Target: the PTS EIIB type-3 domain-containing protein of Enterococcus devriesei, with sequence MKTITYIYSVNARGTILKSSGSGILWNRAKNFQTELIKAFAPDWQVSFISLDTFTNSVPESDVIVFNEMDTPYIPKVIQTKALPISYVEIAKTDIAGIKQRVEAFYQAQ

Starting nanobody, numbered sequentially along the chain: DVQLQESGGGLVQAGGSLRLSCAASGSLSDFNLVGWWRQAPGKEREFVARIRSDGVIRLADSVKGRFTISIDSAENTLALQMNRLKPEDTAVYYCFAIGARLYWGQGTQVTVSS

This is the structural model for those sequences.
């Protein structure tokens, strides 16, 4: 069973951040998460986390994905194991391209 | 948008060498992974080699000791040095880059004759 974690928000020390797909677009965020689970099933188990950069460890999943707008706040140790996804992909629920990149990244790790 | 263009493919006798290059229109350092895949006729694509954004290199077991992957940051090119080529290395070789988008080159043919 392959595992993927989507970081839907970031809490950096001194600043609390949310990805653009989770805070003010609740129904779009819920739809994106639901469609992500559907598209990655059954081969992938999908998890969703809010990352706390000063108290959280690196997610142990095989692939980590995050909103590219959060890139400055993602710790470097996580970024080498992670793929950014675009706000447009999240907003449009465009999962096919995300899955292609995740599969290619997984195979090349 | 980034464009990747491979060069350096050709016909070579077994035991010979080729050097593939991949020119990129955008900075290769902006990607999480850059590397090479190949596809032989009638087969699925096969991972060959990649460089991660932190500089860590991985090669497929089938090419370890024979192939070397590198980036020339000044030229913004990705290279694959292929030595001691075997007929089994015959394939179309694709440069790839993975980040917020996945980019593939159009491919370059490598043919190794026995």
């Amino acid at each position: 069973m392959k595992t993927i974690t989507y970081i839907y928000s970031v809490n950096a020390r001194g600043t609390i951040l949310k990805s653009s797909g989770s805070g003010i677009l609740w129904n779009r965020a819920k739809n994106f998460q639901t469609e992500l689970i559907k598209a990655f099933a059954p081969d992938w188990q999908v998890s969703f986390i809010s990352l706390d950069t000063f108290t959280n460890s690196v997610p142990e999943s095989d692939v980590i994905v995050f909103n590219e707008m959060d890139t400055p706040y993602i710790p470097k140790v996580i970024q080498t194991k992670a793929l950014p996804i675009s706000y447009v992909e999240i907003a449009k629920t465009d999962i096919a391209g995300i899955k292609q990149r995740v599969e290619a990244f997984y195979q090349a790790q | 948008d980034v464009q990747l263009q491979e060069s350096g493919g050709g016909l070579v006798q077994a035991g010979g060498s080729l050097r593939l290059s991949c020119a990129a229109s955008g900075s290769l350092s902006d990607f999480n992974l850059v590397g090479w895949w190949r596809q032989a006729p009638g087969k699925e694509r096969e991972f060959v080699a990649r460089i991660r954004s932190d500089g860590v290199i991985r090669l497929a077991d089938s090419v370890k000791g024979r192939f070397t992957i590198s980036i020339d940051s000044a030229e913004n090119t990705l290279a694959l040095q292929m030595n001691r080529l075997k007929p089994e290395d015959t394939a179309v070789y694709y440069c790839f880059a993975i980040g917020a988008r996945l980019y593939w080159g159009q491919g370059t043919q490598v043919t190794v004759s026995s």

All structures and effects on binding described here are computed predictions rather than measurements.

## Trial 1

Problem: In the binder, Asn32 of CDR1 hydrogen-bonds to the backbone of target Gln79 and Ala82. In CDR2, Ser53 grazes target Thr80 and Asp54 packs against it. What does Asn32→Gly + Ser53→Thr + Asp54→Asn do?

Solution: Predicted binding is far weaker, and the starting sequence remains the working design. No reliable pose emerges. Glycine cannot make Asn32's side-chain hydrogen bonds, a plausible cause, but this trial cannot separate the substitutions.

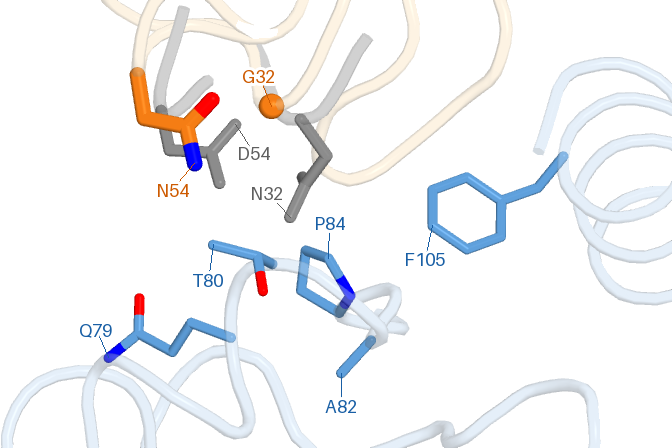
Asn32→Gly and Asp54→Asn near target Gln79, Thr80 and Ala82, with old side chains gray, new ones orange and target residues blue. Dashes in these pictures mark polar contacts in a single prediction; the text goes by what most predictions agree on, which may be fewer bonds.

## Trial 2

Problem: Binder Arg50, in CDR2, packs against target Ala108 and hydrogen-bonds to its backbone. How does Arg50→Leu fare?

Solution: It is predicted to impair binding severely and is dropped. The binder has no convincing placement. Leucine offers a nonpolar surface but no side-chain donor, which suggests that this helix end needs a hydrogen-bond partner.

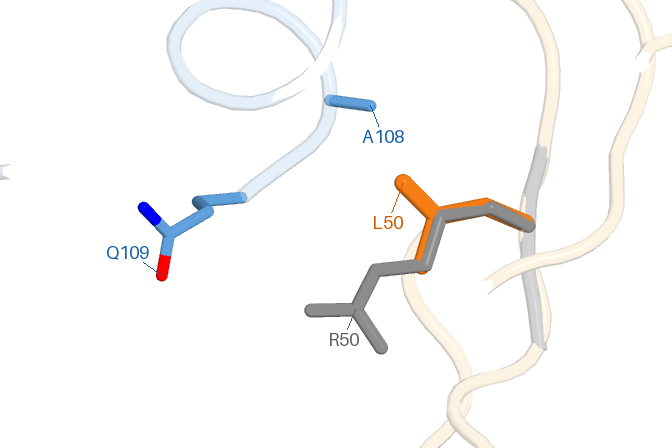
Arg50→Leu beside target Ala108 and Gln109.

## Trial 3

Problem: Binder Leu102, in CDR3, rests against the target's helical Gln100 and Arg101. What follows from Leu102→Ser?

Solution: Predicted binding is stronger, and Ser102 enters the working design. The serine hydrogen-bonds to target Arg101, while binder Asn32 gains packing on target Pro84 and binder Ala100 on target Glu68. A small polar group probably suits this charged neighbor better than leucine, and may let the loop settle closer.

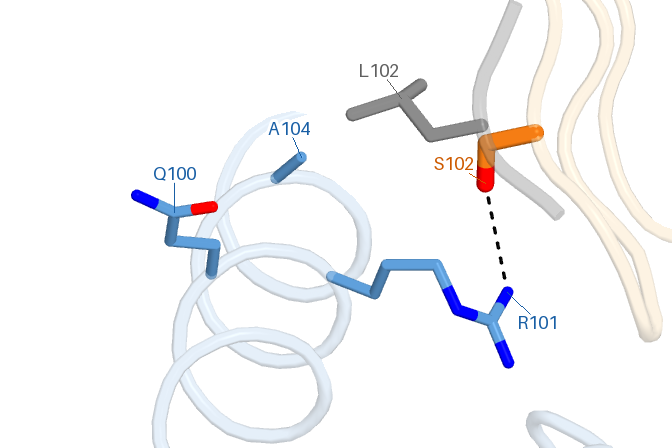
Leu102→Ser with target Gln100, Arg101 and Ala104.

## Trial 4

Problem: Binder Arg58, in CDR2, hydrogen-bonds to the backbone of target Gln107 and Gln109 and packs on Gln109. Binder Ala100 touches target Glu68 and Pro84, and its backbone bonds to target Arg101, which the binder's own Arg101 only brushes. What is the effect of Arg58→Lys + Ala100→Ser + Arg101→Gly?

Solution: The variant is expected to be a much weaker binder and is set aside. It yields no dependable pose, so its contacts cannot show which substitution is responsible.

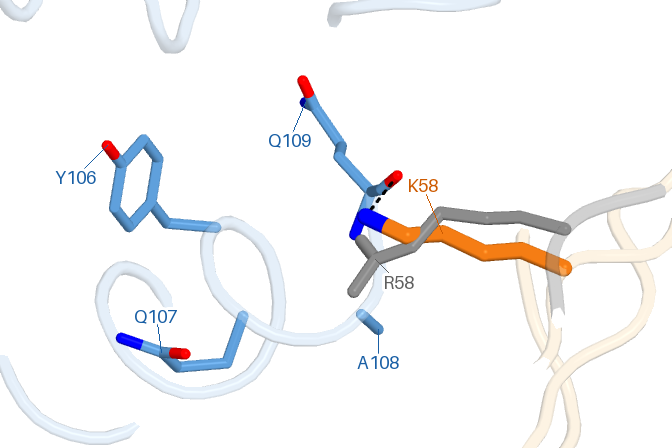
Arg58→Lys near target Gln107, Ala108 and Gln109.

## Trial 5

Problem: Binder Arg101, in CDR3, makes only glancing contact with target Arg101. What does Arg101→Gly do alone?

Solution: It is predicted to be strongly deleterious and is not kept. Again the pose is uncertain, so this substitution could by itself account for trial 4. The slight original contact does not explain the result; glycine may make the loop too flexible.

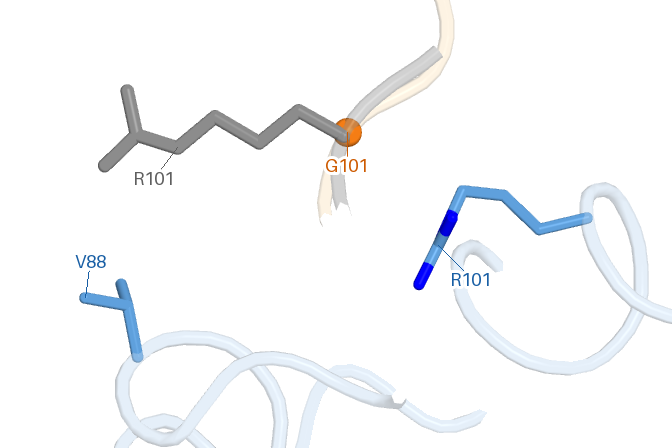
Binder Arg101→Gly with target Val88 and Arg101.

## Trial 6

Problem: Binder Asn32 bonds to the backbone of target Gln79 and Ala82 and now also packs on Pro84. What happens with Asn32→Arg?

Solution: The substitution is predicted to be neutral, and the working design keeps Asn32. Arginine retains those backbone partners, and both bonds to and packs against target Thr80. The pose shifts: binder Arg45 reaches target Gln100 and binder Phe47 engages target Gln107, but binder Leu33, Asp54 and Ile98 lose packing on target Ala108, Thr80 and Ala104, respectively. Gains and losses appear to cancel.

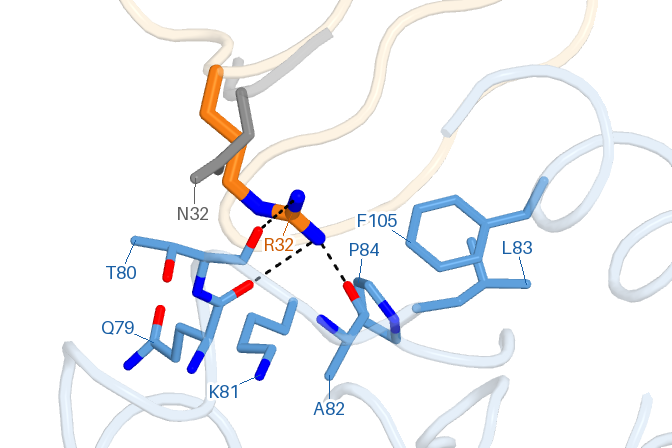
Asn32→Arg beside target Gln79, Thr80, Ala82 and Pro84.

## Trial 7

Problem: The backbone of binder Gly99, in CDR3, hydrogen-bonds to target Arg101. How does Gly99→Glu affect binding?

Solution: Predicted binding is much weaker, so glycine stays. No credible pose is found. Although glutamate could in principle pair with arginine, the loop may lack room for a side chain or need a backbone shape that favors glycine.

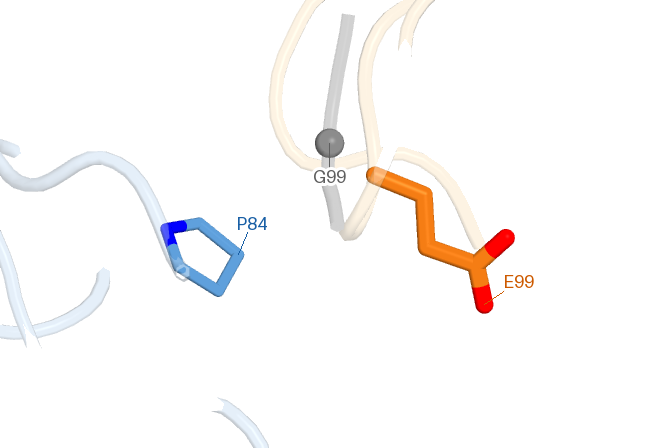
Gly99→Glu near target Pro84.

## Trial 8

Problem: Binder Arg58 bonds to the backbone of both Gln107 and Gln109 at the target's C-terminal end. What does Arg58→Lys do alone?

Solution: It is predicted to impair binding and is discarded. Lysine keeps the bond and packing at Gln109 but loses the bond to Gln107, while binder Ser102 gains packing on target Arg101. The charge is unchanged, so arginine's advantage probably lies in its broad guanidinium group, which can bridge separate carbonyls.

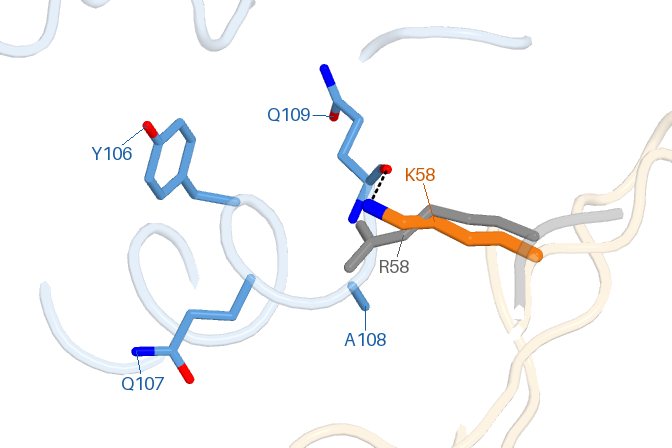
Arg58→Lys with target Tyr106 through Gln109.

## Trial 9

Problem: Binder Ala100, in CDR3, packs on target Glu68 and Pro84, with a backbone bond to target Arg101. What comes of Ala100→Ser alone?

Solution: Predicted binding is essentially unchanged, and the working design retains alanine. Serine preserves these contacts and adds a hydrogen bond to Glu68. That bond may only repay the cost of taking the hydroxyl out of water.

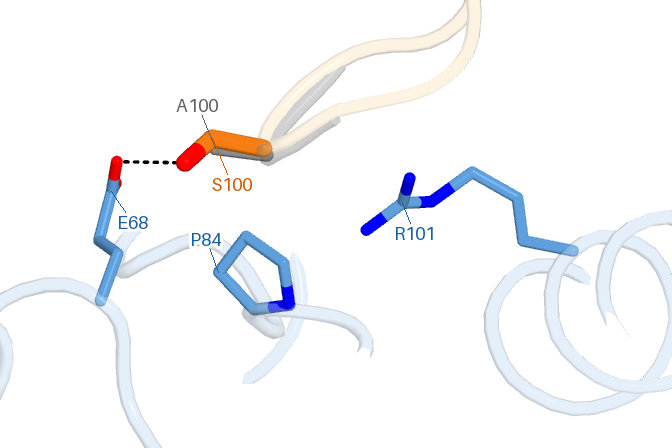
Ala100→Ser among target Glu68, Pro84 and Arg101.

## Trial 10

Problem: Binder Arg58 packs on target Gln109 as well as bonding to the nearby backbone. What is the result of Arg58→Leu?

Solution: This variant is expected to be a far weaker binder and is rejected. It has no well-defined pose. Leucine is shorter and offers neither charge nor a side-chain donor, so nonpolar packing alone seems insufficient here.

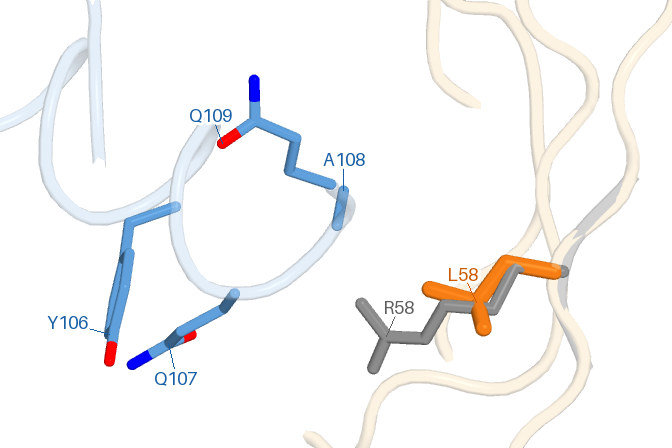
Arg58→Leu beside target Gln107 and Gln109.

## Trial 11

Problem: Binder Arg58 spans the backbone of target Gln107 and Gln109. How does the aromatic replacement Arg58→Tyr compare?

Solution: It is predicted to be highly deleterious, and Arg58 stays. The binder again lacks a trustworthy pose. Tyrosine can donate a hydrogen bond, but it is rigid and uncharged. Taken with lysine and leucine, this suggests that both positive charge and arginine's bonding geometry matter.

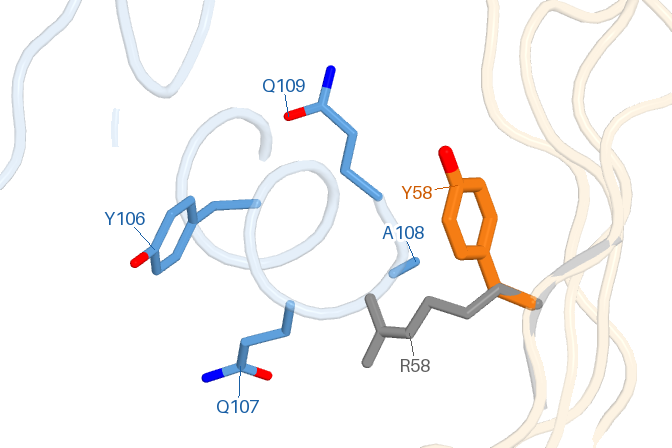
Arg58→Tyr beside target Gln107 and Gln109.

## Trial 12

Problem: Binder Asn32 contacts target Gln79, Ala82 and Pro84, and binder Ala100 contacts target Glu68, Pro84 and Arg101. Val34, in CDR1, has no persistent target contact. What does Asn32→Arg + Val34→Ile + Ala100→Ser do?

Solution: The combination is predicted to improve binding and becomes the working design. In a shifted pose, Arg32 bonds to the backbone of target Gln79, Thr80 and Ala82 and packs on Thr80. The backbone of Ser100 bonds to target Thr71, while Ile34 makes no lasting contact.

In the binder's framework, Trp37 and the Phe47 backbone gain hydrogen bonds to target Gln107, and Arg45 packs on target Gln100. Binder Leu33, Asp54 and Phe96 lose packing on target Phe105, Thr80 and Ala108, respectively. Arg32 and Ser100 were each predicted to be neutral alone, and Ile34 is untested alone, so the gain could reflect isoleucine, cooperation among the substitutions, or both.

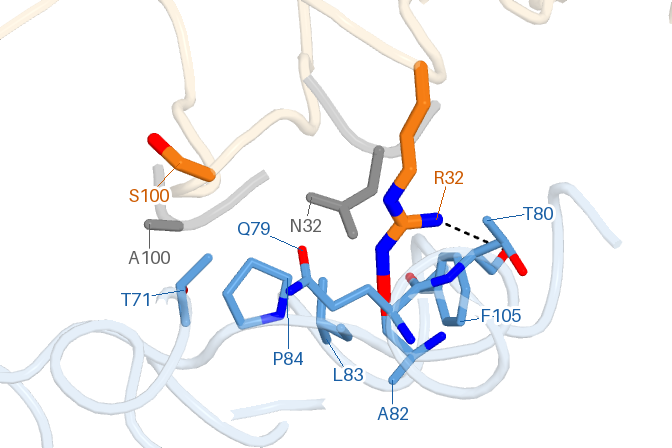
Asn32→Arg and Ala100→Ser with target Thr71, Gln79, Thr80, Ala82 and Pro84.

## Trial 13

Problem: Binder Asp54, in CDR2, now has no consistent contact with the target. What is the effect of Asp54→Asn?

Solution: Predicted binding is weaker, so aspartate is retained. Asn54 also makes no stable contact. Binder Arg32 loses its hold on target Thr80, although binder Trp37 gains a bond to the target Ala104 backbone and binder Arg58 packs on target Gln109. The effect seems indirect: the negative charge may help position nearby binder side chains.

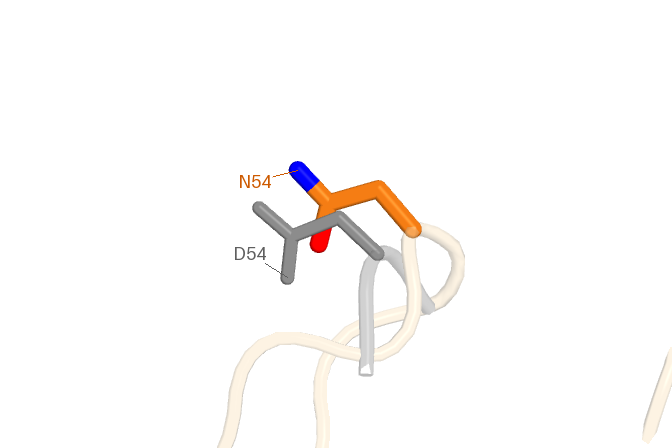
Asp54→Asn, with no target residue close enough to be drawn.

## Trial 14

Problem: In the current pose, binder Gly99 only grazes target Pro84. What happens with Gly99→Ser?

Solution: It is predicted to impair binding greatly and is not adopted. Serine likewise just brushes Pro84, but binder Arg32 loses its contacts with target Thr80, and binder Arg45 its packing on target Gln100. Since small serine and larger glutamate both fare poorly, the loop probably depends on glycine's conformational freedom.

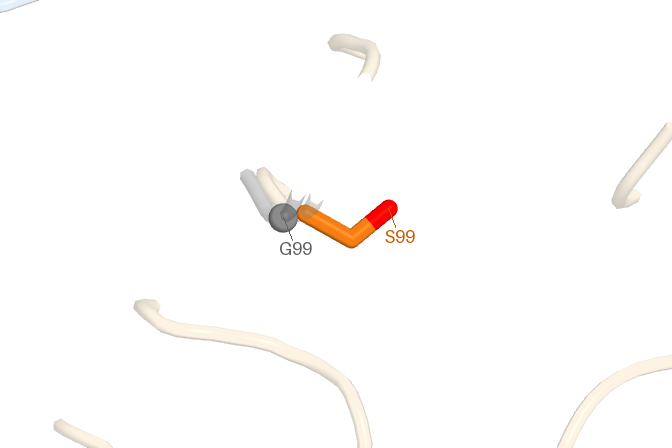
Gly99→Ser, with no target residue within drawing range.

## Trial 15

Problem: Binder Arg32 packs on target Thr80 and bonds to the backbone of Gln79, Thr80 and Ala82. How does Arg32→Gly fare?

Solution: A much weaker binder is expected, and Arg32 stays. No reliable pose remains, as in trial 1. Asparagine and arginine can both donate hydrogen bonds to carbonyls where this target helix ends, so removing the side chain likely removes an anchor.

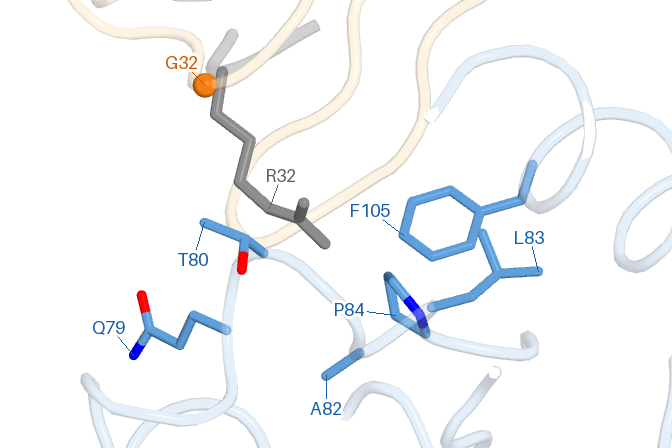
Arg32→Gly beside target Gln79, Thr80 and Ala82.

## Trial 16

Problem: Binder Tyr103, in CDR3, makes only marginal contact with target Arg101. What does Tyr103→Lys do?

Solution: It is predicted to be beneficial and joins the working design. Lysine also scarcely touches target Arg101. Binder Arg32 loses its bond to the target Thr80 backbone, and binder Trp104 its packing on target Arg101. These contacts do not explain the gain.

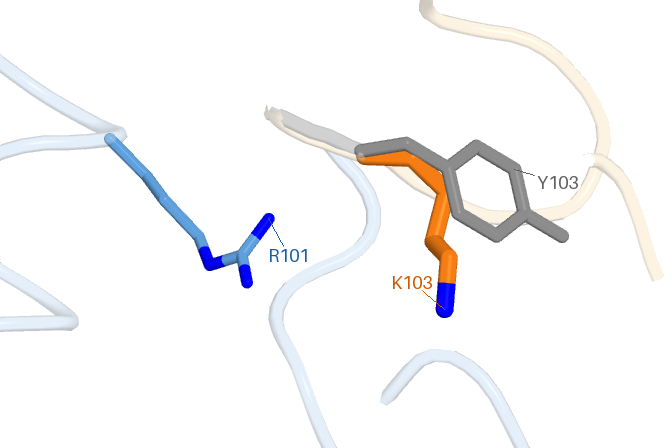
Tyr103→Lys near target Arg101.

## What the target favors

The best design overall carries Asn32→Arg + Val34→Ile + Ala100→Ser + Leu102→Ser + Tyr103→Lys. Its modelled interface is confident, and its predicted binding is far stronger than that of the starting nanobody.

Final sequence: DVQLQESGGGLVQAGGSLRLSCAASGSLSDFRLIGWWRQAPGKEREFVARIRSDGVIRLADSVKGRFTISIDSAENTLALQMNRLKPEDTAVYYCFAIGSRSKWGQGTQVTVSS

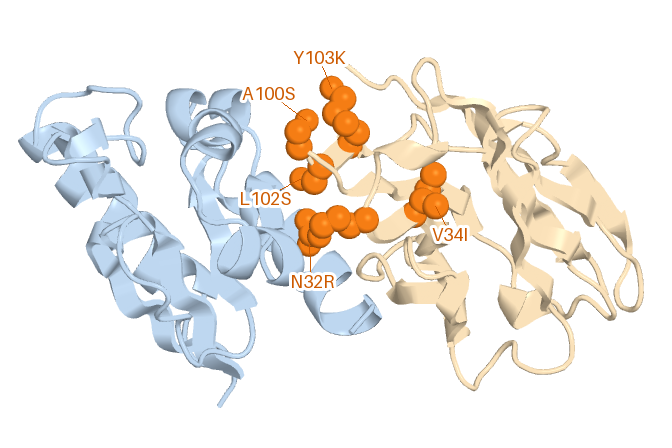
The final complex, with the target pale blue, the binder pale orange and the substituted side chains as orange spheres.

The predictions favor hydrogen-bond donors facing the target's backbone at its helix ends. Binder Arg50 serves target Ala108, and Arg58 bridges target Gln107 and Gln109. Binder position 32 serves target Gln79 and Ala82 with either asparagine or, in the final combination, arginine.

Nonpolar side chains cover the surface between these anchors, though none was varied. Binder Trp37, Phe47, Phe96 and Trp104 together pack over target Ala104 and Ala108, and binder Ile98 lies against target Leu83, Pro84 and Phe105.

In CDR3, the predictions favor glycine at 99, a small polar serine at 102 bonding to target Arg101 and the Pro84 backbone, and lysine over tyrosine at 103. They also favor keeping binder Arg101, which forms a salt bridge with target Glu68 in the final model, and binder Asp54, despite its lack of direct contact. They argue against glycine at 32 or 101, leucine at 50, lysine, leucine or tyrosine at 58, and adding a side chain at 99.